Biochemist: The target is the bacterial pyrroloquinoline quinone biosynthesis peptide chaperone, PqqD.

Target sequence: MSTIENHARPRLVRGVRLRWDDLRKLHWLLIPEGALQLNSTAAAILALCNGERTLNAIAAELQKQYQGENVVEDVRHLLSRISKRGLLIVEGIEPEPLPPTEKSNFSSGADLN

Starting minibinder: SNLFNNKDDDDRREPKDKWEISVEIIAEVLYWRYGSEEIYNLLIEIEKKGLKLVKKKIFKKWLSMSKKELEKELKKVLKKVLQ

Co-folded model of the target and the binder:
């Protein structure tokens, strides 16, 4: 049952970007294959997936805005779906350590193909 | 038999190939993918001329093209929206 643990620190793969679309009033996740439509809750979750927060901390942030229920499980469910698309790196079960490669190829990243 | 959607909106299935995406978003994806100012500028011009939404199926077709093929295709699209 390898699910995303509460103390894991998920991070979107480099090059994947969240965008708001004023015309459609929708959020999109821009990916190499195109774009995935997101509702506002999914966009809020993924905006916090920068490797700095555990799943629990992400859920706690959302709990401030979304009262009530089983926010942790909703976060886990979304992140599992994003992870199955290869769009999420799940670190922090182990040492979350290394300087990510973020300063390297990806931020100049228009060369992604 | 049920080419038109017998289940698309009924079961909260997405409308089949009628899903649309903004040309503005497409411009960003394709600029990122091809690194081409010309592709980006063509898409911005297409959008300014009124084609603001594109079907998902067409966007996927564009993603499958080479850079040169896509430039030609977008020039065709721009000519169409100018008429």
């Amino acid at each position: 049952m390898s699910t995303i643990e509460n103390h894991a620190r998920p991070r979107l793969v480099r090059g994947v970007r969240l965008r708001w679309d004023d015309l459609r009033k929708l959020h999109w996740l821009l990916i190499p294959e195109g774009a995935l439509q997101l509702n506002s809750t999914a966009a809020a979750i993924l905006a916090l997936c920068n490797g700095e927060r555990t799943l629990n901390a992400i859920a706690a942030e959302l709990q401030k805005q979304y009262q009530g229920e089983n926010v942790v499980e909703d976060v886990r469910h979304l992140l599992s779906r994003i992870s199955k698309r290869g769009l999420l790196i799940v670190e922090g079960i182990e040492p979350e350590p290394l300087p990510p490669t973020e300063k390297s190829n990806f931020s100049s990243g228009a060369d992604l193909n | 038999s049920n080419l038109f959607n017998n289940k698309d909106d009924d079961d909260r299935r997405e409308p089949k190939d009628k899903w649309e995406i903004s040309v503005e978003i497409i411009a960003e994806v394709l600029y990122w993918r091809y690194g081409s100012e010309e592709i980006y500028n063509l898409l911005i011009e297409i959008e300014k001329k009124g084609l603001k939404l594109v079907k998902k199926k067409i966007f996927k077709k564009w993603l499958s093209m080479s850079k040169k093929e896509l430039e030609k295709e977008l020039k065709k699209v721009l000519k169409k929206v100018l008429q």

Structural biologist: The interfaces are predicted, and the binding changes are a computational model's assessment of them, so neither is measured.

Biochemist: With the starting binder as the baseline, what does I25F do?

Structural biologist: It ranks worse. I25, in the binder's first helix, rests against the target's D21 and W28, and with phenylalanine there the binder cannot be placed with confidence. Both side chains are hydrophobic, so the trouble may be shape: a broad, rigid ring needs room that isoleucine does not.

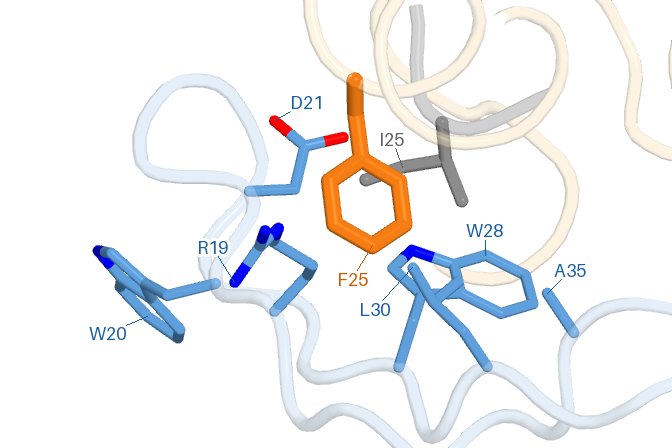
I25F near target R19, D21 and W28, with the old side chain in gray, the new one in orange and target residues in blue. In every panel, a dashed line is a polar contact in that particular model; the description keeps to bonds found in a majority of the models.

Biochemist: What about L53M, in the binder's second strand?

Structural biologist: Predicted binding is reduced. Leucine lies against the target's L23 and R24, while the methionine variant has no reliable predicted position on the target. Methionine is unbranched and more flexible, and may fit that target loop less snugly.

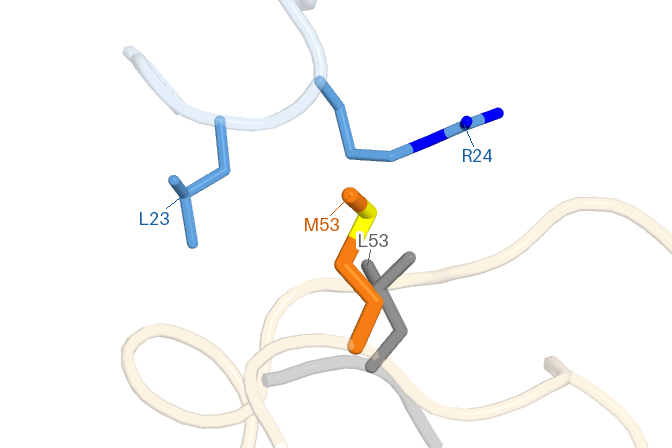
L53M beside target L23 and R24.

Biochemist: How does R33T, in the first helix, fare?

Structural biologist: It is a poorer predicted binder. The arginine makes a hydrogen bond to the backbone of target P32, and threonine is probably too short to do the same. The variant's binding arrangement is uncertain, so there are no new contacts to check that against.

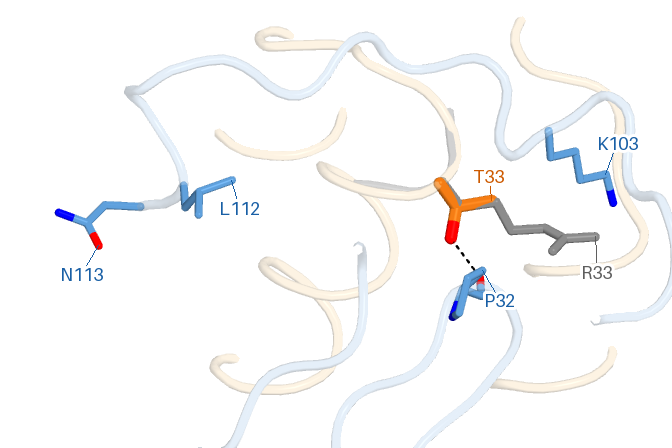
R33T with target P32, K103, L112 and N113.

Biochemist: And the mutation next door, W32M?

Structural biologist: That ranks far better and becomes the baseline. Tryptophan touches the target's G15, I31 and P32. Methionine keeps the latter two and exchanges G15 for target L30, while binder R33 now also rests against P32. A plausible reading is that a slim, flexible side chain settles into this hydrophobic patch more easily than a bulky ring system.

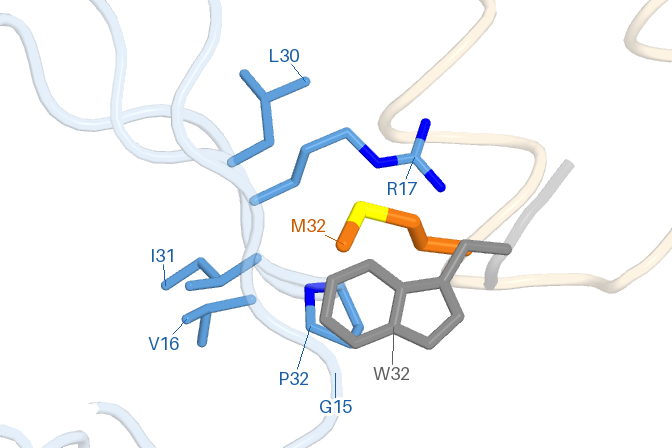
W32M among target G15, L30, I31 and P32, with the old binder laid onto the new pose.

Biochemist: With M32 carried forward, what happens with I21W in the first strand?

Structural biologist: Predicted binding is greatly reduced. Isoleucine contacts target W28, and tryptophan touches both that residue and target A35. But the binder shifts, and its F59 loses contact with target G34. The larger ring seems to gain a local contact at the expense of the fit elsewhere.

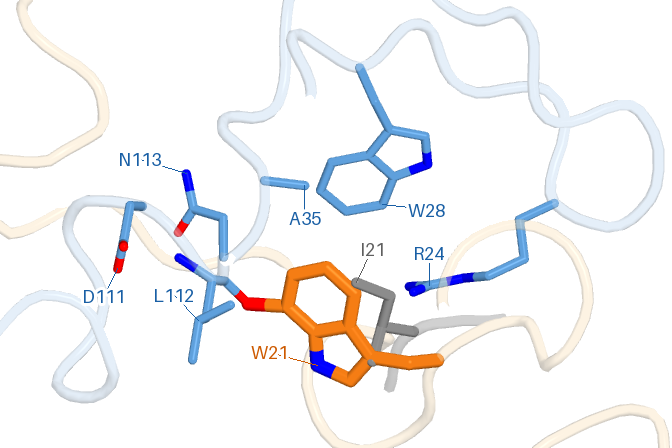
I21W near target R24, W28 and A35.

Biochemist: Back in the second strand, how does L53Y compare?

Structural biologist: It ranks far worse. Tyrosine meets the target's L23 and R24, as leucine does, but the binder moves and its D17 loses both its packing and its salt bridge with R24. Taken with the methionine result, this suggests that the site prefers leucine's compact, branched shape.

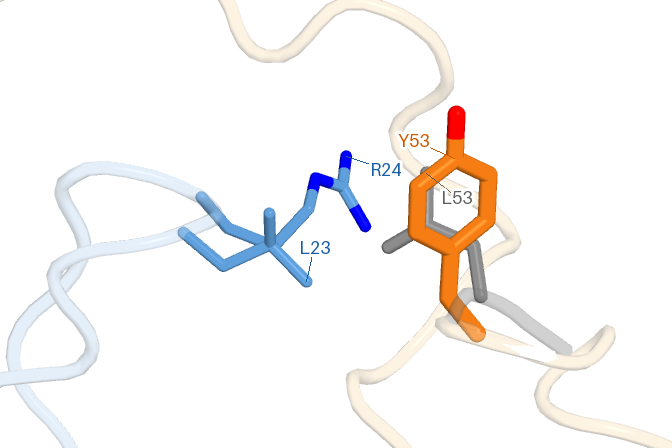
L53Y alongside target L23 and R24.

Biochemist: The next step is K60G, in the third helix. What does it do?

Structural biologist: Predicted binding is essentially unchanged. Neither lysine nor glycine keeps a consistent contact with the target, which may be why the swap matters little, even though the binder sits somewhat differently. The baseline keeps K60.

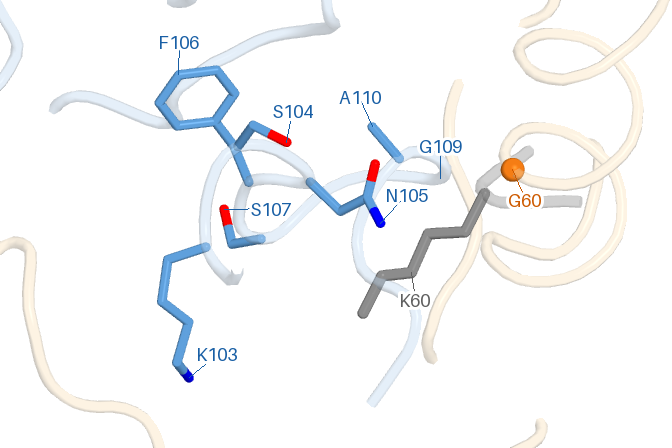
K60G with target residues including K103, S104, N105 and F106.

Biochemist: What does R33A give?

Structural biologist: A poorer predicted binder. Alanine still touches target P32, but its methyl group cannot replace arginine's hydrogen bond to that backbone. The contacts of binder D17 with target R24 and binder L63 with target E33 also disappear. As with threonine, the likely shortcoming is the lack of a long hydrogen-bond donor.

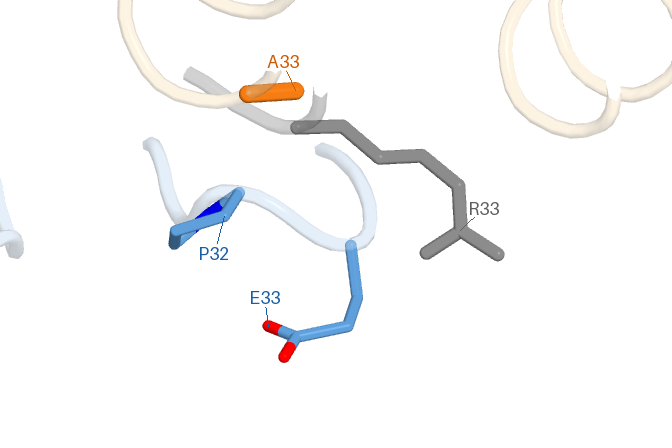
R33A beside target P32 and E33.

Biochemist: How about V29S, in the first helix?

Structural biologist: It ranks far worse. Valine sits against the target's L30 and G34, which the smaller, polar serine only grazes. The binder shifts, bringing its S22 against target L23 and its K56 against target W28. Meanwhile its M32 and R33 lose their packing with target P32, as its D17 does with target R24. Valine's hydrophobic bulk appears to help seat the helix.

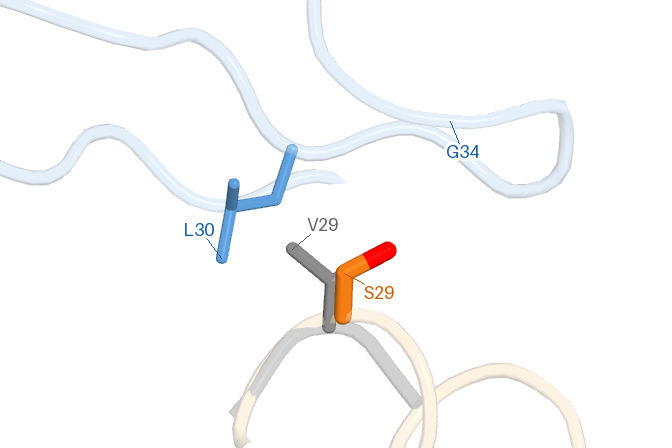
V29S at target L30 and G34, with the old binder laid onto the new pose.

Biochemist: And E28K, one residue earlier?

Structural biologist: Predicted binding is sharply reduced. In the baseline, the glutamate forms salt bridges with the target's R17 and R19 and lies against its R19 and L30. With lysine, no dependable complex emerges. Putting a positive charge beside those arginines probably turns attraction into repulsion.

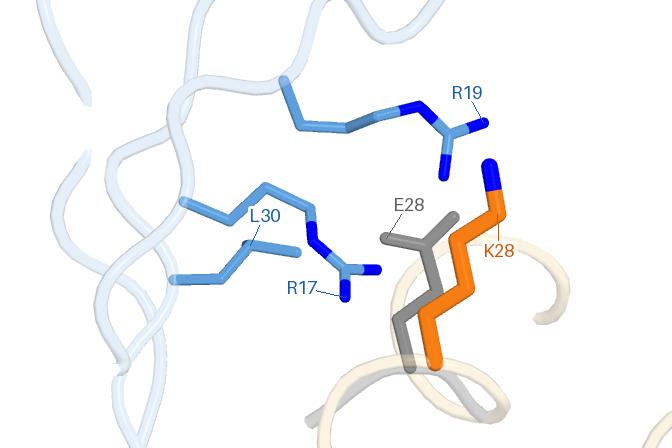
E28K near target R17, R19 and L30, with the variant laid onto the earlier design's pose.

Biochemist: What about E28R?

Structural biologist: It too is a far poorer predicted binder, and its placement is again uncertain. Arginine offers more hydrogen-bond donors than lysine, but it is just as positive and cannot replace glutamate's salt bridges to target R17 and R19. Both mutations point to a preference for negative charge, though neither shows how a neutral residue would fare.

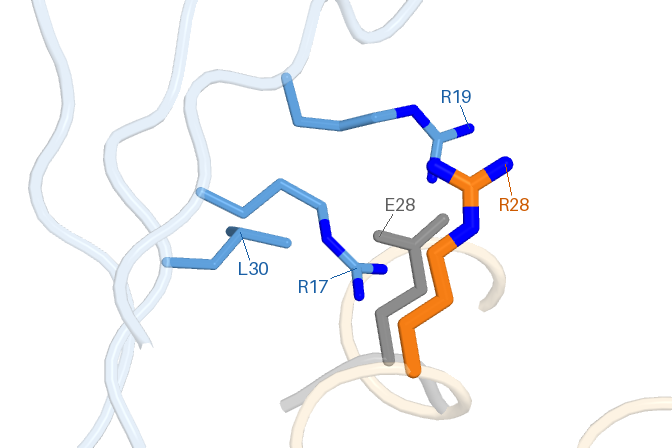
E28R near target R17, R19 and L30, with the variant superimposed on the earlier design's pose.

Biochemist: Where does R33I rank?

Structural biologist: Far worse than the baseline. Isoleucine keeps arginine's contact with target P32 but lacks its hydrogen bond. Binder M32 also loses its contact with P32, and binder D17 and L63 no longer rest against target R24 and E33, respectively. Threonine, alanine and isoleucine all fall short of arginine, which supports a role for that bond. Isoleucine's branched bulk may additionally disturb its neighbours.

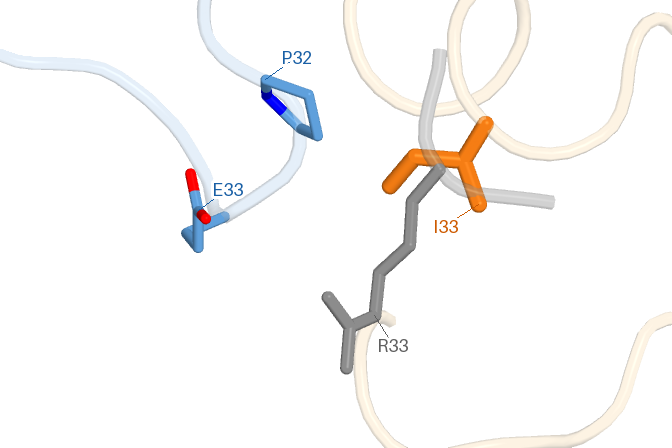
R33I next to target P32 and E33.

Biochemist: What is the effect of V29I?

Structural biologist: Predicted binding is greatly reduced. Isoleucine touches the same target residues as valine, L30 and G34, yet the binder moves. Its I21, F59 and L63 come away from the target's W28, G34 and E33, respectively. A single extra carbon may be enough to wedge the surfaces apart. With serine apparently too small or polar and isoleucine too large, this looks like a closely fitted position.

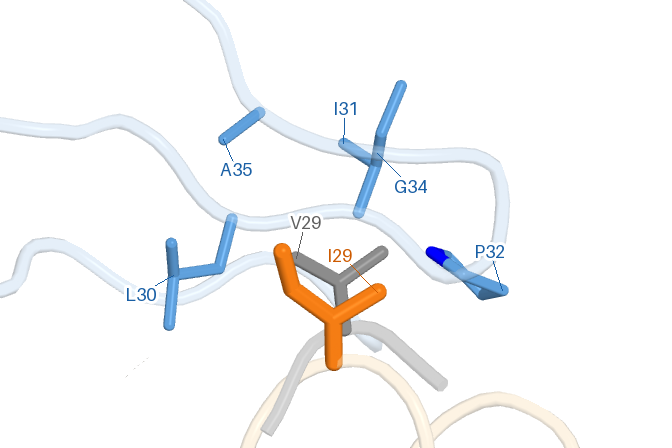
V29I among target L30, I31, P32, G34 and A35.

Biochemist: Moving to the third helix, how does L63Q do?

Structural biologist: It ranks worse. Leucine leans against target E33, whereas glutamine makes a hydrogen bond to that residue's backbone. The binder shifts, its R33 loses the hydrogen bond to target P32, and its D17 loses the packing and salt bridge with target R24. The new bond seemingly does not repay what is given up around it.

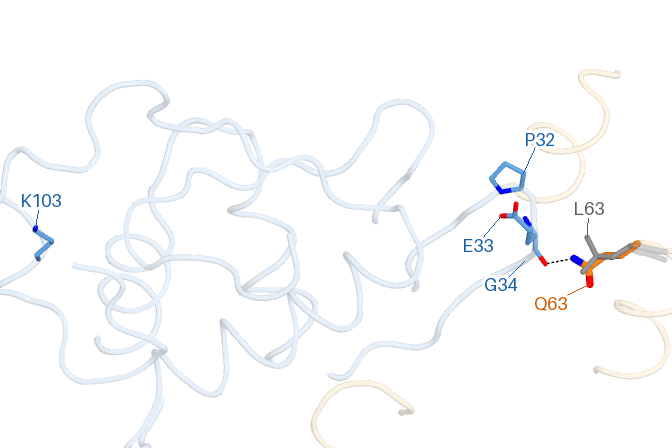
L63Q with target P32, E33, G34 and K103.

Biochemist: And K60Q in the same helix?

Structural biologist: It ranks about the same, so lysine stays. Like lysine, glutamine has no persistent partner on the target, and together with glycine it suggests a tolerant position. The binder does move, and its D17 stops resting against target R24. That loss alone is therefore unlikely to explain the poorer results in other steps.

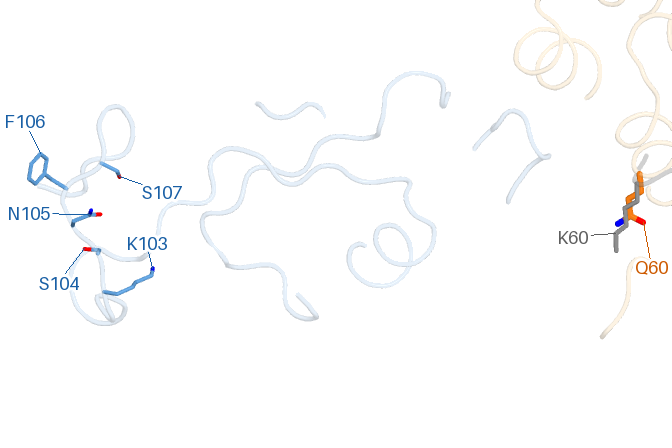
K60Q with the target stretch from K103 to S107.

Biochemist: What happens with R12I, in the loop before the binder's first strand?

Structural biologist: Predicted binding is improved, and this becomes the baseline. Arginine has no lasting contact with the target, but isoleucine nestles against the target's L36 and L38. As the binder shifts, its L3 gains a backbone hydrogen bond with target T41 and a contact with target Y66, and its F4 also meets T41. Binder D17 gives up its packing and salt bridge with target R24. A hydrophobic anchor on those leucines may help lay the whole loop along the target.

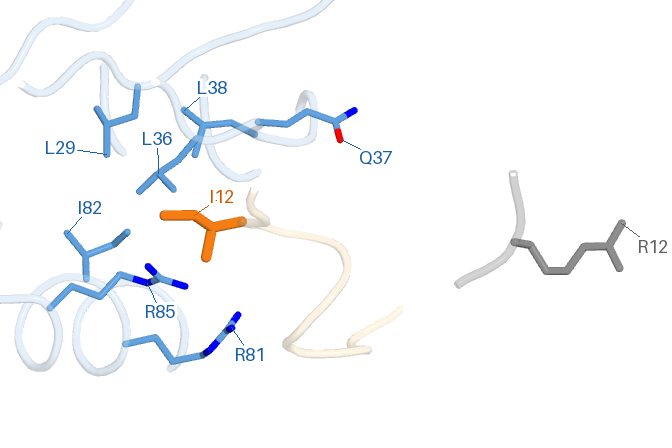
R12I near target L36, Q37, L38 and R81, with the old binder laid onto the new pose.

Biochemist: From the baseline carrying I12 and M32, what does I12K do?

Structural biologist: It makes a poorer predicted binder. Isoleucine's contacts with target L36 and L38 vanish, and lysine finds no stable replacement. The binder moves, and its L3 loses the backbone hydrogen bond with target T41. Its D11 also loses a backbone-to-backbone hydrogen bond with target N39 and a contact with target L78. Lysine thus resembles arginine here, consistent with the loop needing a hydrophobic anchor.

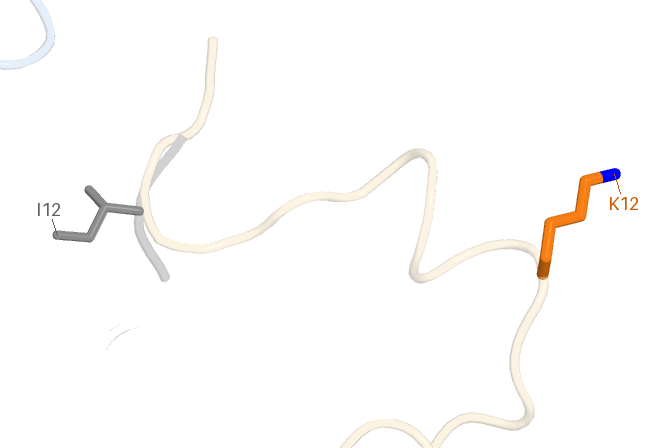
I12K, with the old binder laid onto the new pose and no target residue close enough to be drawn.

Biochemist: Which design comes out best overall?

Structural biologist: The one carrying W32M and R12I. It ranks far better than the start, and its interface is predicted with confidence.

Final sequence: SNLFNNKDDDDIREPKDKWEISVEIIAEVLYMRYGSEEIYNLLIEIEKKGLKLVKKKIFKKWLSMSKKELEKELKKVLKKVLQ

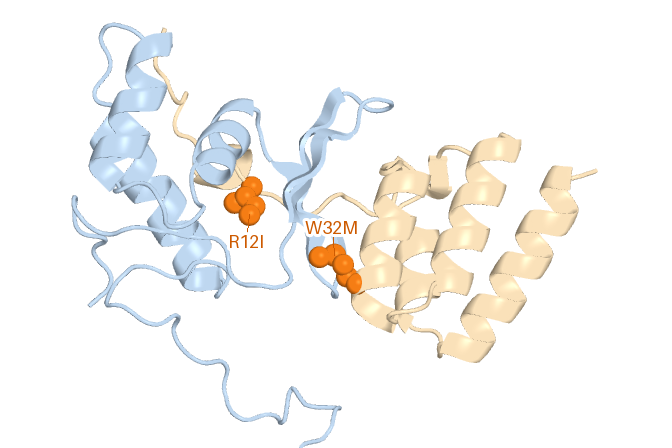
The whole final complex, with the target in pale blue, the binder in pale orange and the side chains from R12I and W32M as orange spheres.

Biochemist: So what does this target want from a binder?

Structural biologist: The predictions favor closely fitted hydrophobic side chains over the target's surface around W28, L30 and I31. On the binder, that means isoleucine at 21 and 25, valine at 29 and flexible methionine at 32. Around them, binder L53 meets target L23 and R24, while binder F59 and L63 cover target G34 and E33.

They also favor a negative charge at binder position 28, facing target R17 and R19, and arginine at 33 to reach the backbone of target P32. A hydrophobic residue at binder position 12, against target L36 and L38, extends the interface. In the final model, the flanking binder residues D11 and R13 pair backbone to backbone with target N39 and Q37, and binder L3, F4 and D8 reach the target's helices, although no mutation tests those residues individually.

The predictions disfavor aromatic rings at binder positions 21, 25, 32 and 53, positive charge at 12 or 28, shorter side chains at 33, and polar replacements at 29 or 63. Even conservative swaps such as V29I and L53M reduce predicted binding, so shape seems to matter along with hydrophobicity. Position 60, which has no consistent partner on the target, tolerates both glycine and glutamine.